# Changing a minibinder against a RelE/StbE family toxin

The target is a type II toxin-antitoxin system mRNA interferase toxin of the RelE/StbE family, from Bdellovibrionota.

Target sequence: MYKVLETKDVRKSLKKIPVEIQRKYKAWISAVQNGGSENLINFAGFKDKALKGKLRECRASRLNIQYRVIYTEDKMVKEIIVVSVTTHKYEEVIR

Starting binder sequence: VTQEDLDRIAGSLSPREHELIIRLALWLYDGPDAGVPPLTPAERRIAERAFGRFIRQRRPASR

This is the structural model for those sequences.
Amino acid sequence: MYKVLETKDVRKSLKKIPVEIQRKYKAWISAVQNGGSENLINFAGFKDKALKGKLRECRASRLNIQYRVIYTEDKMVKEIIVVSVTTHKYEEVIR
Amino acid sequence: VTQEDLDRIAGSLSPREHELIIRLALWLYDGPDAGVPPLTPAERRIAERAFGRFIRQRRPASR
């Protein structure tokens, strides 16, 4: 089972997002706990993928049309670090 | 890594570095439909270096 860690900024931002997004985030957490990013394939709505280039150790999923989970995964130690849960709107990313 | 270690590692990123990493990640994920400003080449280099530093600190160098 994967260990999921959240930055302090992520924990703060989760309190500010809509409850429906918080529920989707919890479903996302459960999915990655049970097999890492590979298990997200079994949940069609997340559209998970690895980023390219120098950020290739970074992955992102979507929780809906506006919200993204930006995270890293270490399969050797079965560890996921959530770096950001944010909209793709710039002013909300800063907060 | 521990939560305490993560908080320290994430805190070593300046607010600007954190912002640029997030903007780059969103741009790479959404492409032209991203709602964030495109990064200049200089901004992209800053983001890439800061992310590399974050990843290395998550797992200290092996011997």

All structures and outcomes here are computed predictions, and none has been checked by experiment.

## 1. Glu19→Phe/Asp30→Trp

What happens when two acidic residues in the binder's second helix become aromatic? The mutant is inferior by the score, so the starting sequence remains the working design. Phe19 lies against target Tyr90 but cannot hydrogen-bond to it as glutamate does. Trp30 touches target Arg68, Thr87 and His88 while giving up the salt bridge to Arg68. Added bulk seems a poor exchange for these polar bonds.

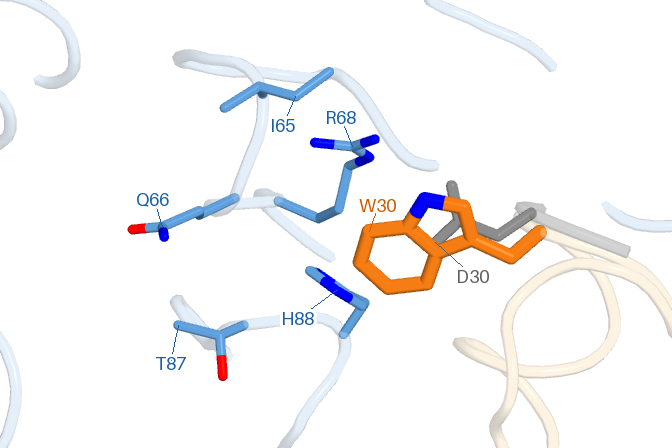
Asp30→Trp, with the old side chain gray, the new one orange and target residues, including Arg68, Thr87 and His88, blue. The close-ups each come from a single predicted structure, whose polar contacts are dashed; only those that persist from model to model count as bonds in the text.

## 2. Arg58→Ser

How does a small serine compare with arginine in the third helix? It is expected to enhance affinity, and it joins the working design. Position 58 loses a salt bridge to target Glu57 and a hydrogen bond to target Thr72. However, binder Arg59 now pairs with that glutamate and bonds to the backbone of target Glu73. Removing one arginine may let its neighbour settle into a better position.

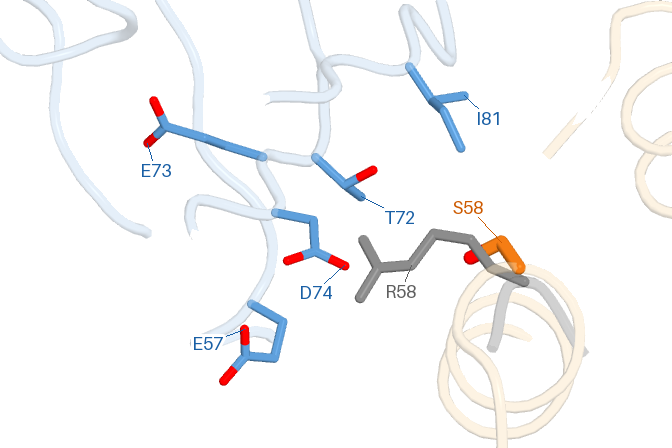
Arg58→Ser beside target Glu57, Thr72, Glu73, Asp74 and Ile81.

## 3. Tyr29→Val/Phe54→Val

Can valines stand in for rings in the second and third helices? This mutant is far inferior by the score. Val29 loses tyrosine's hydrogen bond to the backbone of target Lys47 and its reach to target Ser61 and Arg68. Val54 loses hold of target Ile81 and Val83. Valine is probably too short at both sites, though their shares of the loss cannot be separated.

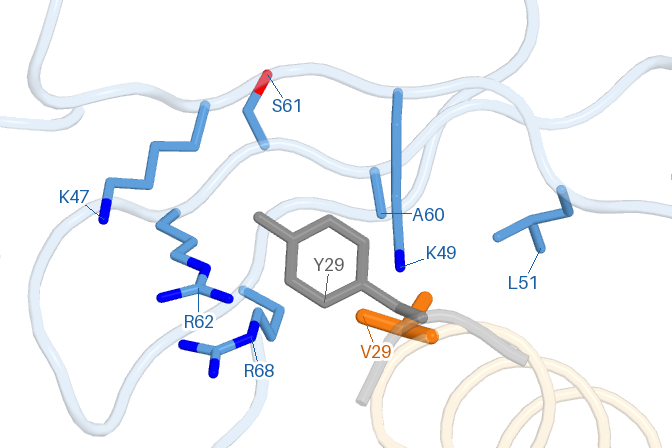
Tyr29→Val among target Lys47, Lys49, Leu51, Ala60, Ser61 and Arg68.

## 4. Asp30→Gln/Arg59→Asn

What if neutral amides replace a charge in each of those helices? Affinity is expected to fall. Gln30 hydrogen-bonds to target Arg68 and the backbone of target His88, but forms no salt bridge. Asn59 only grazes target Asp74, abandoning the bonds to target Glu57 and Glu73. Complementary charge appears to matter at one site or both.

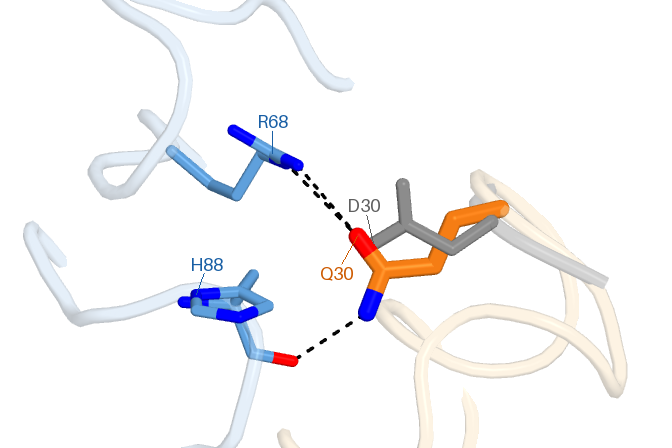
Asp30→Gln with target Arg68 and His88.

## 5. Phe51→Tyr/Arg59→Thr

How do two new hydroxyl groups in the third helix fare? By the score, the pair is inferior to the working design. Tyr51 adds hydrogen bonds to target Glu57 and Cys58 but leaves target Thr72. Thr59 loses arginine's bonds, and binder Arg63 loses its salt bridge to target Asp74. These losses could mask whatever tyrosine does alone.

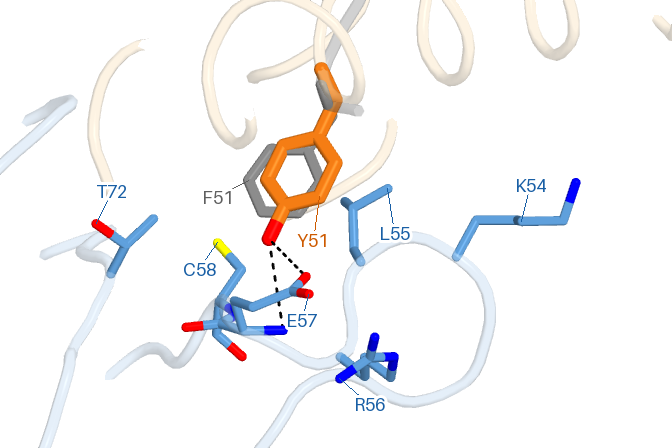
Phe51→Tyr near target Lys54, Leu55, Glu57, Cys58 and Thr72.

## 6. Ala10→Asp/Leu26→Asn

What follows from making a position in each of the first two helices polar? The changes are expected to reduce affinity. Asp10 keeps alanine's contact with target Thr7 but sits near target Asp9, which may repel it. Binder Leu26 nestles among target Arg68, Ile70, Thr86 and His88, whereas asparagine offers just a hydrogen bond to Arg68, probably too little to replace that fit.

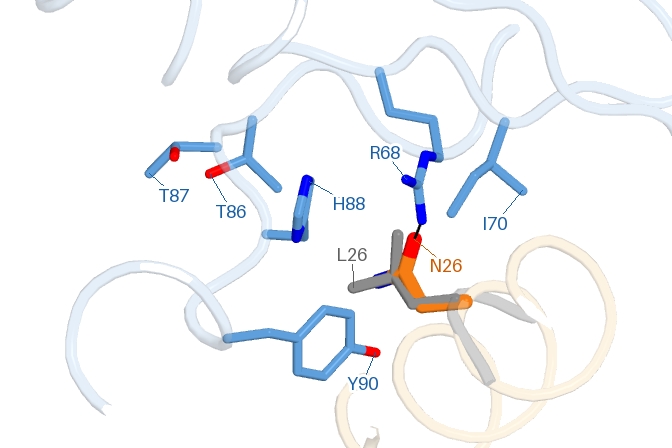
Leu26→Asn facing target Arg68, Ile70, Thr86 and His88.

## 7. Phe51→Leu/Arg63→Lys

Do conservative changes in the third helix and the tail matter? Here they are expected to reduce affinity sharply. The new leucine still meets target Leu55 and Cys58, but lacks the ring's reach to target Glu57 and Thr72. Lys63 keeps neither arginine's salt bridge to target Asp74 nor its contact with target Met76. Preserving a side chain's chemical class need not preserve its interactions.

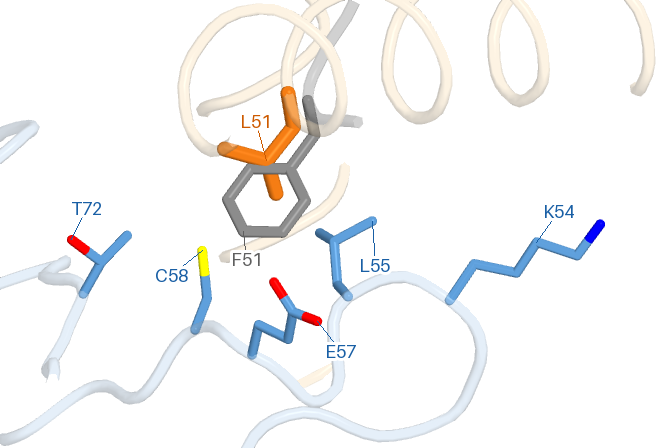
Phe51→Leu with target Leu55, Glu57, Cys58 and Thr72.

## 8. Gly35→Ser/Phe51→Gly

What if the loop after the second helix gives up a glycine and the third helix gains one? The result is inferior by the score. Ser35 exchanges a backbone hydrogen bond with target His88 for contact with target Lys89. Gly51 merely brushes target Leu55 and may also loosen its helix. The contacts do not explain why this mutant suffers less than the previous one.

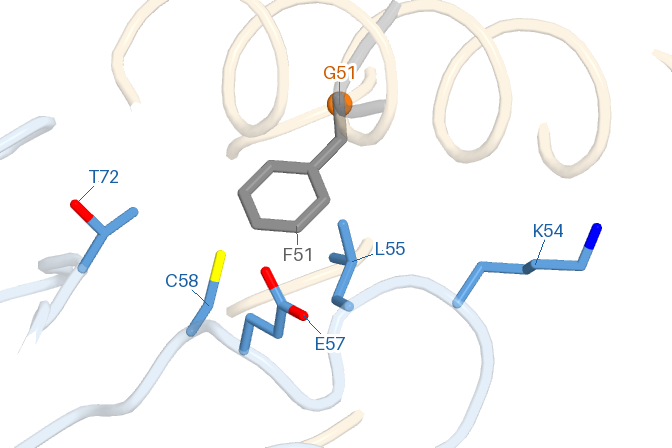
Phe51→Gly opposite target Leu55, Glu57, Cys58 and Thr72.

## 9. Leu6→Lys/Leu26→His

Can polar side chains take over from leucines in the first two helices? The mutant is expected to have reduced affinity. Lys6 leaves the patch formed by target Leu5, Glu6, Thr7 and Ile81, and nearby binder Val1 and Gln3 lose their hydrogen bonds. His26 retains most of leucine's neighbours and bonds to target Thr86. The disruption looks greater around position 6, although neither change is tested alone.

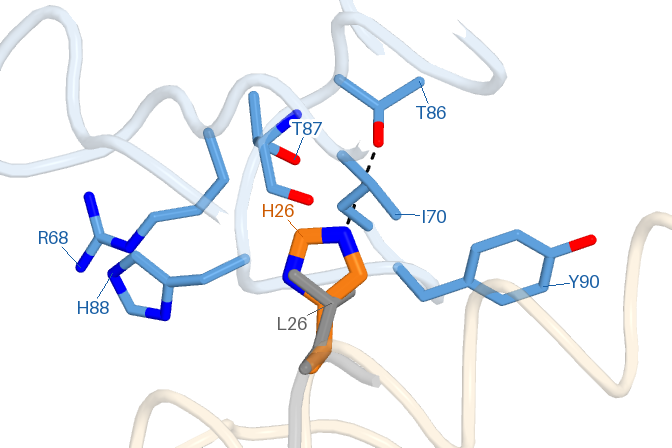
Leu26→His among target Arg68, Ile70, Thr86 and His88.

## 10. Tyr29→Asp/Arg63→Trp

What comes of an acid in the second helix and a tryptophan at the tail? A large reduction in affinity is expected. Asp29 forms salt bridges with target Lys49 and Arg68, yet loses target Lys47, Leu51 and Ser61. Trp63 finds no lasting partner to replace target Asp74 and Met76. Even well-matched charges apparently cannot make up for these combined losses.

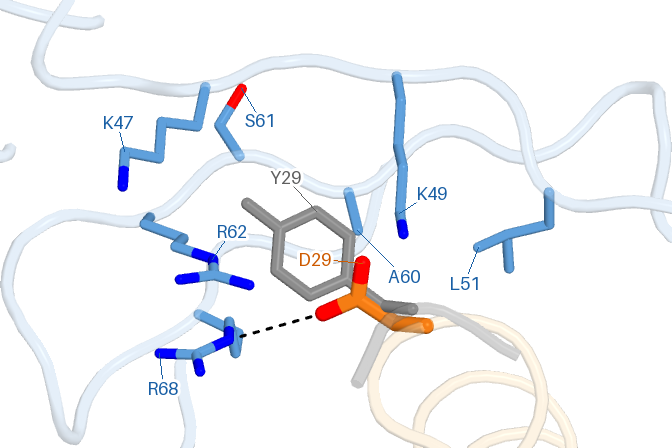
Tyr29→Asp beside target Lys47, Lys49, Leu51, Ser61 and Arg68.

## 11. His18→Phe

Does a more hydrophobic ring early in the second helix make a difference? The mutant is about level by the score and is not kept. Phenylalanine rests against target Val83, which histidine only skims, while binder Ala10 loses contact with target Thr7. The gain and loss may simply cancel.

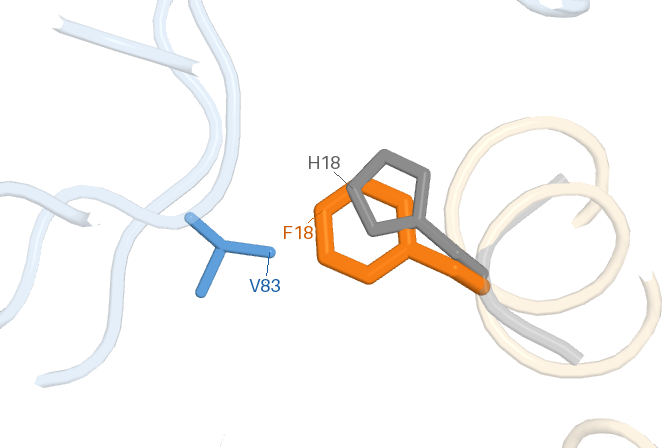
His18→Phe next to target Val83.

## 12. Val1→Met/Glu19→Arg

What about a longer first residue together with a charge reversal in the second helix? This mutant is superior by the score, and both changes enter the working design. Met1 keeps the backbone hydrogen bonds to target Lys3 and Glu79 and adds hydrophobic contact with target Leu5 and Ile81. Arg19 loses glutamate's contact with target Tyr90, and binder Arg63 parts from target Asp74. Methionine's reach is a plausible cause, but it is not isolated.

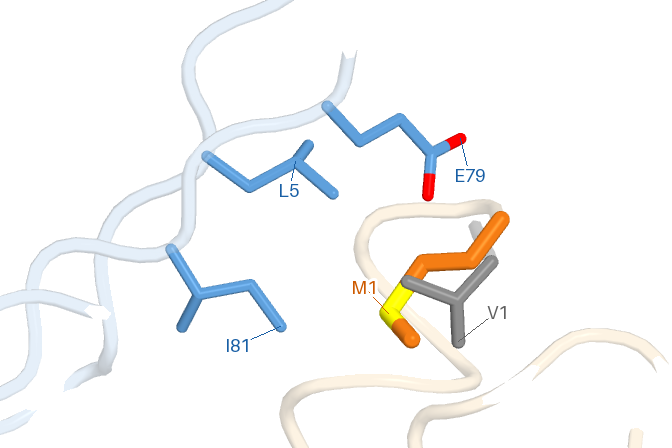
Val1→Met with target Leu5, Glu79 and Ile81.

## 13. Arg16→Glu

How does the opposite reversal play out near the start of the second helix? Expected affinity is essentially unchanged, and arginine stays. Neither side chain engages the target persistently, which probably explains the indifference, even though binder Arg19 and Ile22 now touch target Tyr90.

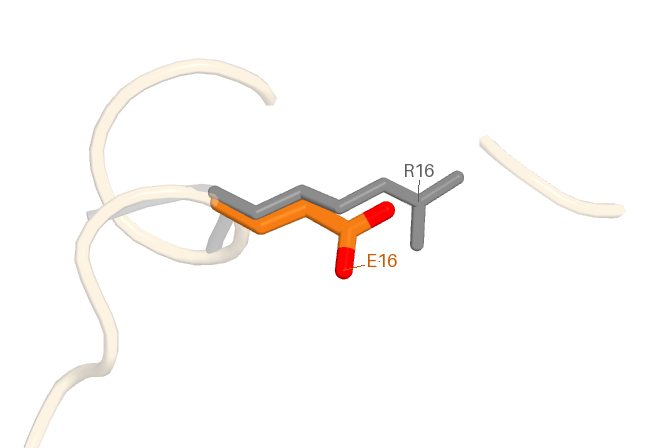
Arg16→Glu, with no target residue near enough to be drawn.

## 14. Gln3→Glu/Gly35→Asp

What do extra acids in the first helix and the central loop bring? The mutant is comparable by the score, so the working design stands. Glu3 trades a hydrogen bond to the backbone of target Glu6 for a salt bridge with target Arg11. Where glycine now only grazes target Tyr90, Asp35 makes backbone hydrogen bonds with target His88 and Tyr90 and touches target Lys89. The cost of shedding water may offset these new bonds.

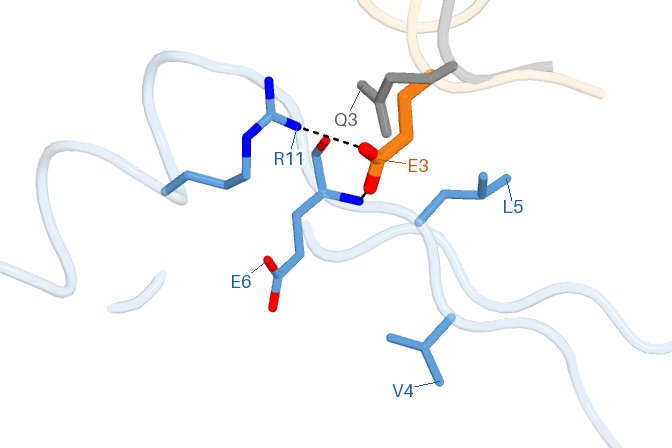
Gln3→Glu near target Val4, Leu5, Glu6 and Arg11.

## 15. Leu28→Ile/Tyr29→Gln

How does the design respond when these neighbours in the second helix change together? It becomes markedly inferior by the score. Ile28 keeps leucine's contacts with target Leu51 and Leu55 and adds target Lys52. Gln29 touches target Ala60 and bonds to target Arg68, but loses the hydrogen bonds to target Lys47 and Lys49 and much of the ring's packing. The missing tyrosine is the likelier cause.

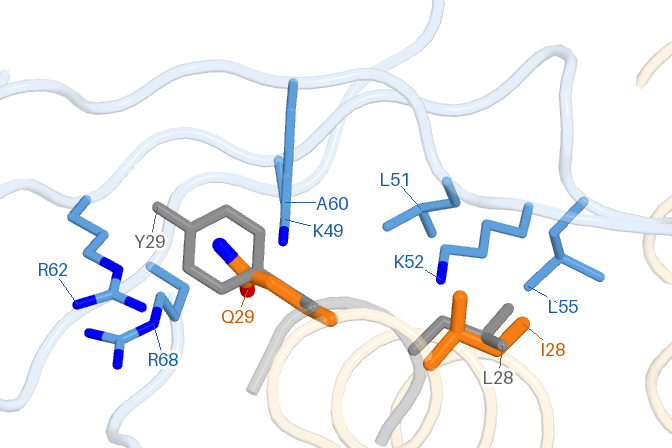
Leu28→Ile/Tyr29→Gln among target Lys49, Leu51, Lys52, Leu55, Ala60 and Arg68.

## 16. His18→Phe/Pro60→Ala

What happens when Phe18 returns alongside an alanine late in the third helix? The pair is expected to enhance affinity, and both are carried forward. Phe18 makes fuller contact than histidine with target Asp9 and Val83. Ala60 gives up proline's contact with target Val77, while binder Phe54 gains target Ile81 and binder Ser62 bonds to target Glu79. Since Phe18 alone makes little difference in an earlier background, removing proline may help by regularizing the helix, or the changes may cooperate.

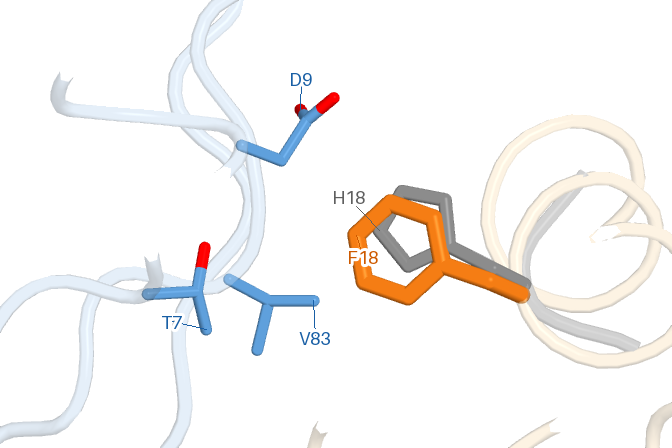
His18→Phe beside target Thr7, Asp9 and Val83.

## 17. Met1→Tyr/Tyr29→Asn

What if the first position gains a tyrosine while the second helix loses one? By the score this mutant is greatly inferior, and neither change is kept. Tyr1 preserves methionine's packing but drops the backbone hydrogen bond to target Glu79. Asn29 falls short of target Lys47, Ser61 and Arg68, and binder Ile22 and Leu26 both lose target Ile70. The disturbance seems to spread along the second helix.

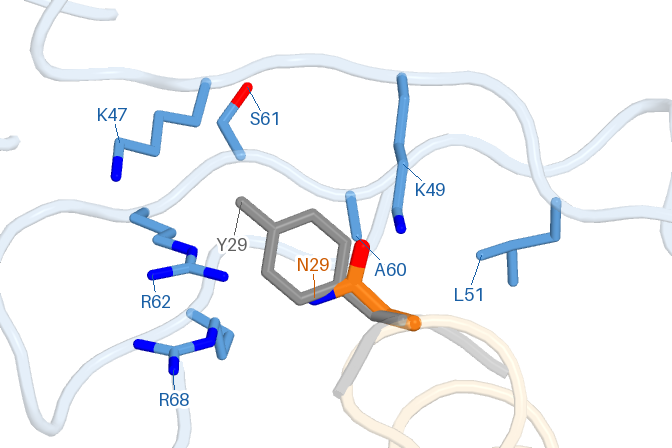
Tyr29→Asn with target Lys47, Lys49, Leu51, Ala60, Ser61 and Arg68.

## The resulting design

The best design is mutant 16, which carries Val1→Met/His18→Phe/Glu19→Arg/Arg58→Ser/Pro60→Ala. It is far superior to the start by the score, and its interface is predicted with confidence.

Final binder sequence: MTQEDLDRIAGSLSPREFRLIIRLALWLYDGPDAGVPPLTPAERRIAERAFGRFIRQSRAASR

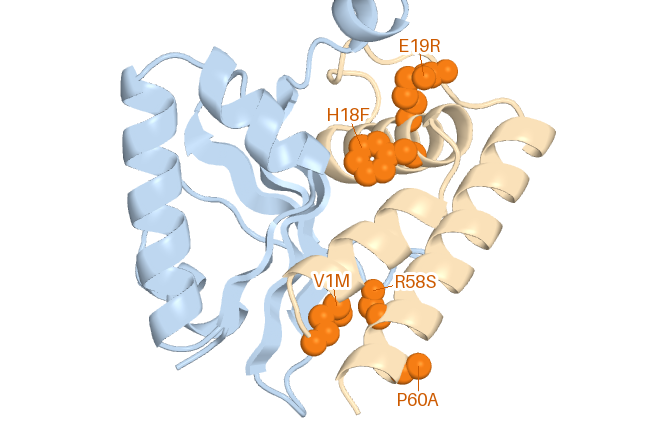
The whole final complex, with the target pale blue, the binder pale orange and side chains that differ from the start as orange spheres.

## What this target wants from a binder

The predictions most consistently favor tyrosine at binder position 29, where it fits among target Lys49, Leu51, Ala60, Ser61 and Arg68 and bonds to the backbone of target Lys47. Every mutant replacing it is far inferior by the score, though each carries a second change.

They also favor hydrophobic side chains across the binder: Met1 and Leu6 against target Leu5 and Ile81, Leu26 against target Ile70, Phe51 spanning target Leu55 and Thr72, and Phe18 and Phe54 beside target Val83. Charge is favored where binder Asp30 meets target Arg68 and binder Arg59 meets target Glu57 and Asp74, with a small residue at binder position 58 and perhaps no proline at 60.

On this evidence, mostly from paired changes, the things to avoid are shrinking the interface rings, making binder Leu6 or Leu26 polar, neutralizing those salt bridges and placing an acid near target Asp9. New polar bonds alone do not reliably enhance predicted affinity, especially when close packing is given up to make them.